Side-chain swaps in an antibody Fv modelled against a bacterial ArsR-type protein

A surface rich in serine, glutamine and alanine poses a chemical problem: it offers few large hydrophobic groups to bury, and its polar groups already have partners in water. Such was the site addressed here, a loop and its neighbouring helices on a bacterial HTH arsR-type domain-containing protein. Every structure and outcome below was computed, and none rests on a binding measurement.

Target sequence: MSTRQPASQLLDAGDPVLGEATALLKAMANENRLRILCLLNGTELSVSELNAKLSLSQSALSQHLAILRREGMVTTRRSSQTIYYSLQGEHAKRIIDALAKLYLA

Starting Fv: VH: EVQLVESGGGLVQPGGSLRLSCAASGFTISNYIIHWVRQAPGKGLEWVAYIFLKIDLTYYADSVKGRFTISADTSKNTAYLQMNSLRAEDTAVYYCARMQFSADSDSTYIDYWGQGTLVTVSS VL: DIQMTQSPSSLSASVGDRVTITCRASQSISDYLAWYQQKPGKAPKLLIYSATSLQSGVPSRFSGSRSGTDFTLTISSLQPEDFATYYCQQDRSTPFTFGQGTKVEIK

Here is the predicted structure of the unmutated complex.
Amino acid sequence: MSTRQPASQLLDAGDPVLGEATALLKAMANENRLRILCLLNGTELSVSELNAKLSLSQSALSQHLAILRREGMVTTRRSSQTIYYSLQGEHAKRIIDALAKLYLA
Amino acid sequence: EVQLVESGGGLVQPGGSLRLSCAASGFTISNYIIHWVRQAPGKGLEWVAYIFLKIDLTYYADSVKGRFTISADTSKNTAYLQMNSLRAEDTAVYYCARMQFSADSDSTYIDYWGQGTLVTVSS
Amino acid sequence: DIQMTQSPSSLSASVGDRVTITCRASQSISDYLAWYQQKPGKAPKLLIYSATSLQSGVPSRFSGSRSGTDFTLTISSLQPEDFATYYCQQDRSTPFTFGQGTKVEIK
């Protein structure tokens, strides 16, 4: 008997798991959102700090942060009048690692 | 059908307070960045503040920081500008404005302005 | 803060003239510049966003261009309804500063 492949396991898990996976991929499927997630890997940054590291307007950055927060990919911590963003969970990090292996190795 | 209507302007003495309202119709205010922009009589435009309720983000111009507070009430679909410690240089027409997001280009731009409300700070 | 230096402060032109108005940013703002038209007693109206994109409903005689930190609004053939004051604004980062304005008067 052969070991089941990851693709078969994913299909067998059914619609709830495929739906969650699709939502994750859709949230990451934007060049600027991918840049934001990479910048937040292993650290936390404010909107102003993210804006300084991106060519994106601060207003468009805020829109992308709202999308990432809604999809559960980033979390926030308030310090005084400043909101700091960081990655939530391991899903974004693991996909970023896979993309790096795919394109850079 | 998108409308922004400012109200609450008037005459106030230096050191006084006013609260401006920006009532929105034709859209849900929490889905947009809302700006306050002012214009002193005979002068140019000056950005004052913005709010993005979705992520609790507010920013202020240095000239008003610590004296003005922007807020919004989603149940009334209204943004507010609380102005304290008013000075003569705060005399202006105050506009609220909606910023649109274009998903096609990841761009933002102000697409609708209110009619403005006049604030006069004078002894 | 990013300063926006707008010139000229005012100009007079005849109907049919080509008019150019410039803004210079004190630092790189990429394409994050908008142009507004304001008529007396009215709220501003968006003309151009992202430096070169024409807003829906704005006549094609209006155009925007960029060279580095220098931005230009051009009216290819001035019409009587173009009597107004024009402002640039950067929206790269807060504070979202405006230029000082350019008053265009029709002769």

Numbering runs sequentially along each chain and follows no antibody scheme. Binder residues are marked heavy or light, and unmarked residues belong to the target. Each design was made from, and compared with, the best one so far, called the incumbent.

Design 1 was heavy I33Y + light F96M. The isoleucine, in CDR-H1, rested on target S59, while the CDR-L3 phenylalanine only grazed Q58 and S59. The predicted effect was negative. No reliable complex emerged, so crowding by the larger tyrosine was only one possible cause.

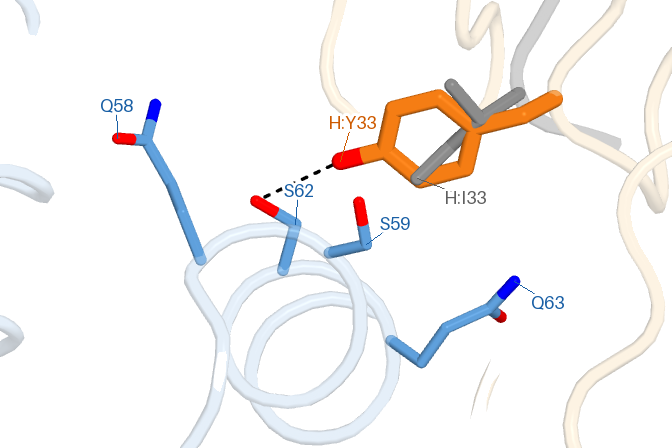
Heavy I33Y beside target Q58, S59, S62 and Q63, with the old side chain gray, the new one orange and target residues blue. Each close-up shows one of several predicted models, with close polar atoms joined by dashes; the text goes by what most predictions agree on, which may be fewer bonds.

Design 2, light R92D + light S93A, altered CDR-L3. The arginine hydrogen-bonded to the backbone of target N51, L54 and L56 and to the N51 side chain, and its own backbone paired with that of Q58. The serine scarcely reached N51 and Q58. This design was far inferior by the score and could not be placed with confidence. Aspartate, short and negative, probably could not replace arginine as a donor to backbone carbonyls, although the serine changed too.

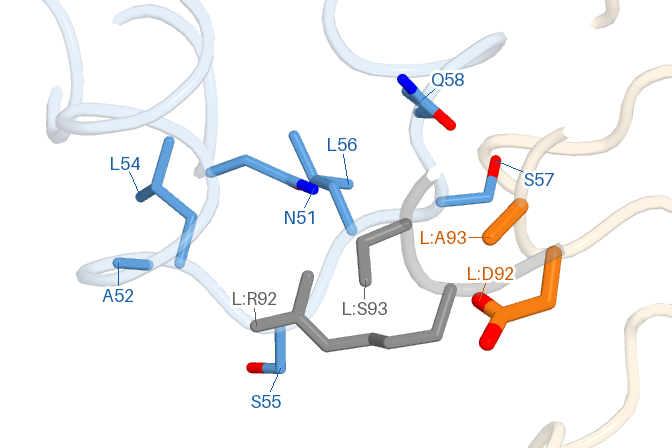
Light R92D + light S93A with target N51, L54, L56 and Q58.

In design 3, heavy K54F replaced a CDR-H2 lysine lying against target A66. The predicted effect was negative. The Fv adopted a different pose, with the phenylalanine against H64 and I67, suggesting that the ring found another patch at the expense of the original fit.

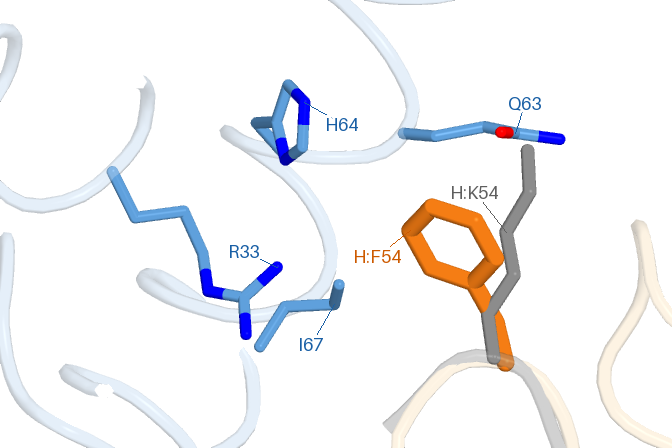
Heavy K54F with target R33, Q63, H64 and I67, the earlier binder superimposed on the variant's pose.

Design 4 combined heavy T108A + light Y32D. The CDR-H3 threonine contacted target S59 and A60, and the CDR-L1 tyrosine covered L56 and S57. The predicted effect was roughly neutral, and the incumbent stayed. Alanine kept only S59, while aspartate touched S57 and hydrogen-bonded to its backbone. Elsewhere, light R92 lost its bond to the N51 side chain and heavy K54 approached the like-charged R70. Gains and losses may have cancelled.

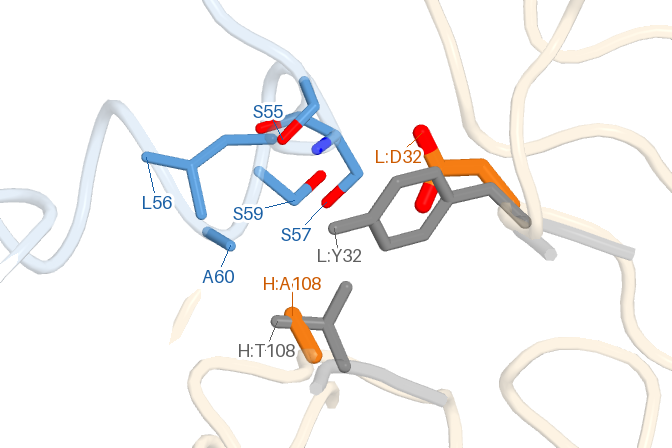
Heavy T108A + light Y32D with target L56, S57, S59 and A60.

Design 5 was heavy F52K + light R92Y. The CDR-H2 phenylalanine lay across target S62, Q63 and A66, and the arginine held the loop backbone. The predicted effect was strongly negative, and no dependable pose was found. Putting a charge on the helix face and removing the arginine's donors could each have contributed.

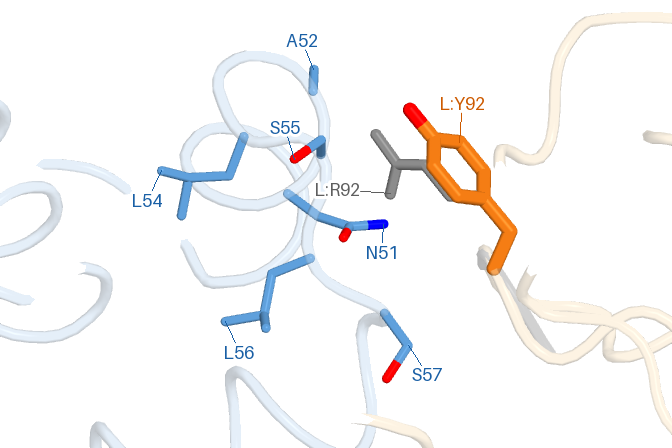
Light R92Y, overlaid on the earlier design's pose, with target N51, L54, S55 and L56.

Design 6 made the single swap heavy I33R, at the residue resting on target S59. It was far inferior by the score. Its binding mode was uncertain, but together with design 1 it suggested little room here for a large side chain.

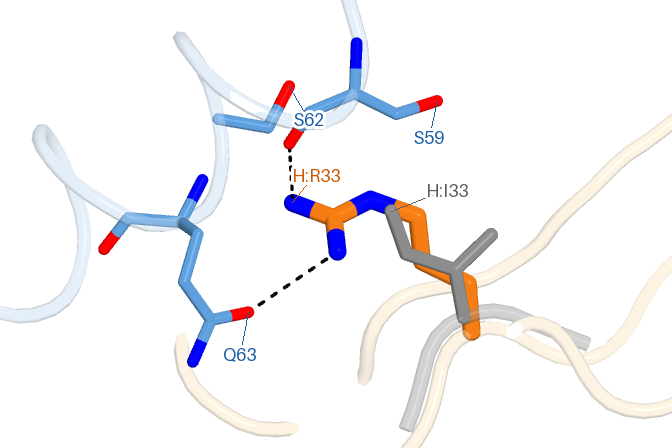
Heavy I33R with target S59, S62 and Q63.

Design 7 carried light S93A alone, at the serine bordering target N51 and Q58. It was about level with the incumbent and was not kept. Alanine remained peripheral. Heavy D56 gained a salt bridge to R78 and heavy D106 settled against H64, while light T94 lost its hydrogen bonds to Q58. This tolerance pointed to light R92D as the main liability in design 2.

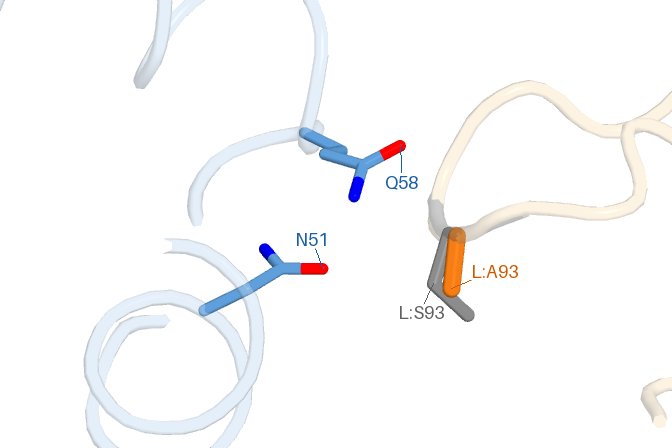
Light S93A with target N51 and Q58.

Design 8 was light Y32L + light T94Q. The tyrosine covered target L56 and S57, and the CDR-L3 threonine met Q58 through packing and through backbone and side-chain hydrogen bonds. The predicted effect was positive, and this design became the incumbent. Leucine rested on S57, and glutamine retained only the backbone bond to Q58. These sparser contacts did not explain the gain, and neither swap could be credited alone.

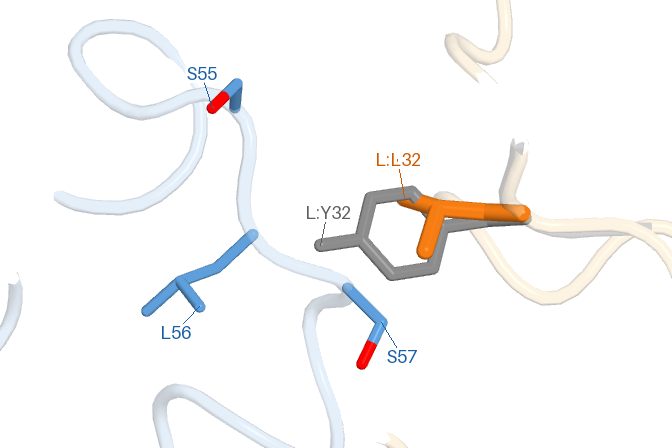
Light Y32L with target S55, L56 and S57.

Design 9, heavy F52A + heavy L57I, changed the ring over target S62, Q63 and A66 and a CDR-H2 leucine that by now only brushed S62. The predicted effect was strongly negative. The Fv took another pose, with alanine hardly reaching Q63 and isoleucine against K26 and R33. Losing the ring probably removed an anchor on the helix, consistent with design 5, though neither design isolated it.

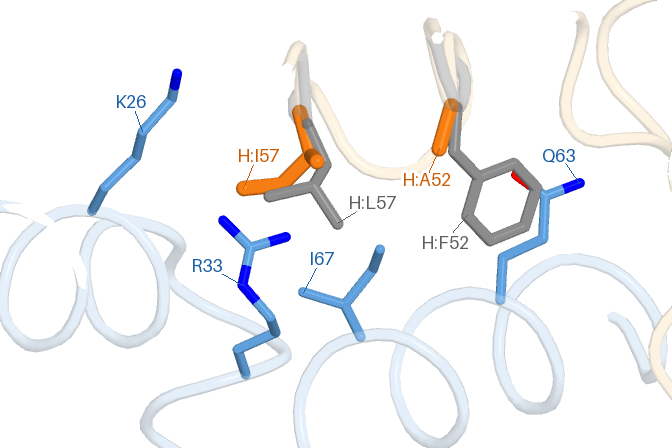
Heavy F52A + heavy L57I with target K26, R33, Q63 and I67, the earlier binder superimposed on the variant's pose.

In design 10, light S30E + light R92L replaced a CDR-L1 serine at the edge of target S55 and the arginine bonded to N51, L54 and L56. The result was inferior by the score. Glutamate stayed marginal, and leucine preserved only the main-chain pairing with Q58. The likely cost was the arginine's hydrogen bonds, which a hydrocarbon side chain cannot supply.

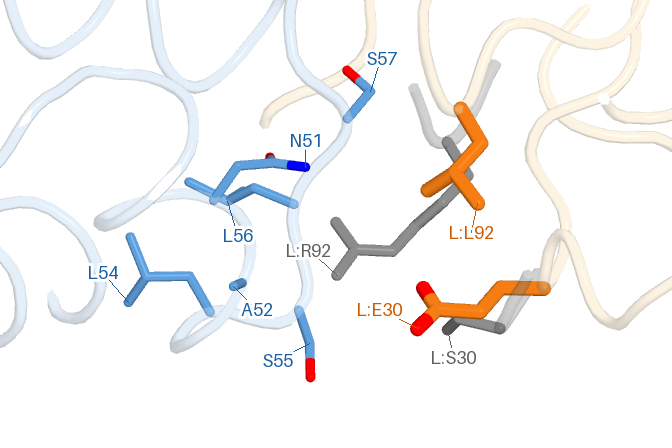
Light S30E + light R92L with target N51, L54, S55 and L56.

Design 11 applied heavy L57Q to the leucine that brushed target S62. It was superior by the score and was carried forward. Glutamine hydrogen-bonded to S62, and light R92 gained a backbone bond to N51. An amide plausibly suited the serine hydroxyl better than a loosely placed hydrophobic group had.

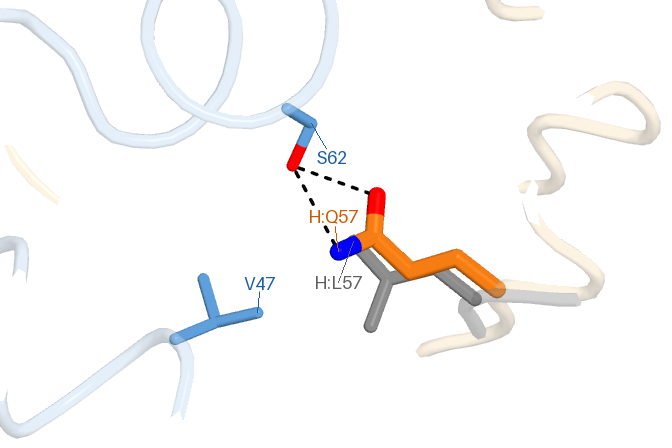
Heavy L57Q with target V47 and S62.

Design 12 was heavy K54G + light S93R. In the incumbent, the lysine lay on target A66 near R70, and the serine now touched Q58. The predicted effect was strongly negative, with no trustworthy pose. Any relief of charge repulsion was apparently outweighed, perhaps because glycine loosened CDR-H2 or arginine crowded Q58.

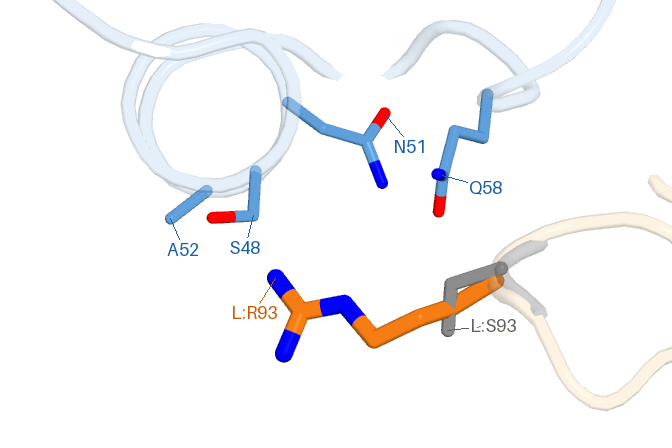
Light S93R, overlaid on the earlier design's pose, with target S48, N51, A52 and Q58.

Design 13 combined heavy F101W + light S30Y. The CDR-H3 phenylalanine contacted target A60, Q63 and H64, while the serine skirted S55. The predicted effect was positive, and both swaps were kept. Tryptophan extended the packing to I67 and tyrosine lay against S55, although heavy M99 left S59, heavy D106 lost a hydrogen bond to N30, and light R92 lost its bond to the N51 side chain. The larger rings probably covered more surface, but their shares were not separated.

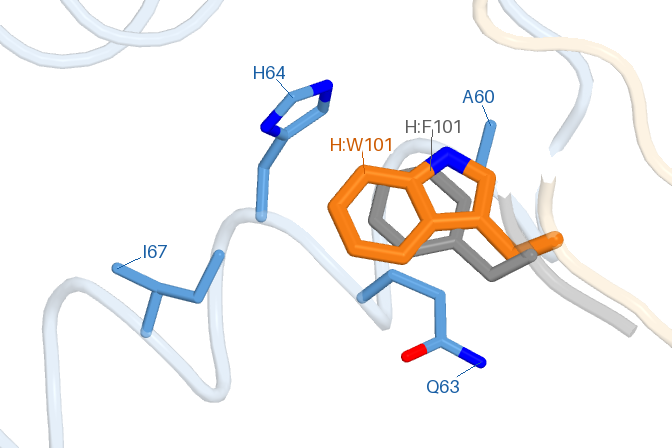
Heavy F101W with target A60, Q63, H64 and I67.

Design 14, heavy I33T + heavy F52L, changed the isoleucine on target S59 and the ring spanning S62, Q63 and A66. It proved inferior by the score. Threonine hydrogen-bonded to S59, which heavy Y50 now also touched, but leucine reached only S62 and Q63. The new polar contact seemingly did not repay the reduced packing.

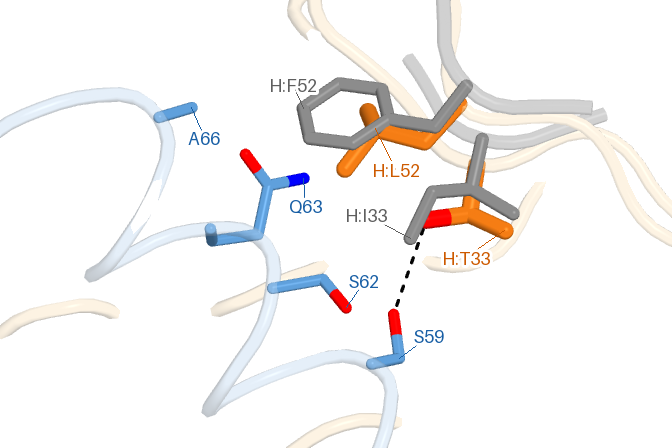
Heavy I33T + heavy F52L with target S59, S62, Q63 and A66.

Design 15 was heavy F52Y + heavy Y59F, adding a hydroxyl to the ring on target S62, Q63 and A66 and removing one from the CDR-H2 tyrosine that lay against and hydrogen-bonded to Q58. The predicted effect was negative. Heavy Y52 kept its packing and gained a bond to Q63, whereas heavy F59 nearly lost Q58. That loss was the more evident explanation, although a cost from burying the new hydroxyl could not be excluded.

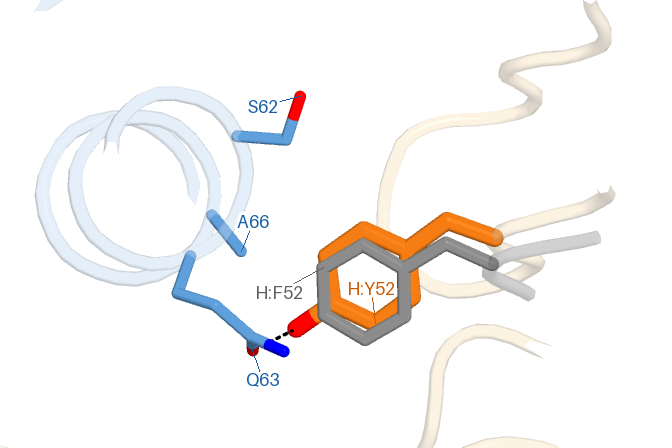
Heavy F52Y with target S62, Q63 and A66.

The best design overall was design 13, carrying heavy L57Q + heavy F101W + light S30Y + light Y32L + light T94Q. It was far superior to the start by the score, and its interface was predicted with confidence.

Final Fv: VH: EVQLVESGGGLVQPGGSLRLSCAASGFTISNYIIHWVRQAPGKGLEWVAYIFLKIDQTYYADSVKGRFTISADTSKNTAYLQMNSLRAEDTAVYYCARMQWSADSDSTYIDYWGQGTLVTVSS VL: DIQMTQSPSSLSASVGDRVTITCRASQSIYDLLAWYQQKPGKAPKLLIYSATSLQSGVPSRFSGSRSGTDFTLTISSLQPEDFATYYCQQDRSQPFTFGQGTKVEIK

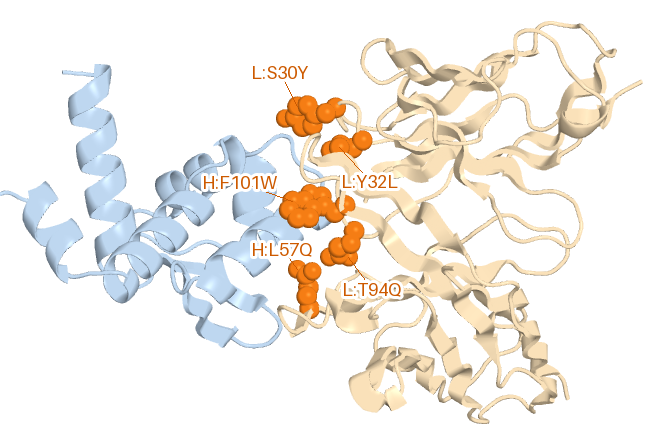
The whole final complex, with the target pale blue, the binder pale orange and side chains that differ from the start as orange spheres.

The predictions favored a binder that hydrogen-bonded to the target's loop and laid aromatic rings along the adjoining helix. At the loop, they favored arginine at light 92 for the backbone of N51, L54 and L56, accompanied by light Y30 and light L32 over S55 to S57. Target Q58 was best served by tyrosine at heavy 59 and the backbone of light 92 and light 94. Along the helix, the preferred set was isoleucine at heavy 33 against S59, phenylalanine at heavy 52 across S62, Q63 and A66, glutamine at heavy 57 for S62, and tryptophan at heavy 101 reaching I67. Heavy D106 bonded to N32 and H64 but was never varied.

With the caveat that most swaps came in pairs, the predictions argued against replacing light R92, putting bulky residues at heavy 33, shrinking or charging heavy F52, and removing the hydroxyl of heavy Y59. They also favored keeping lysine at heavy 54 over phenylalanine or glycine, despite its nearness to target R70.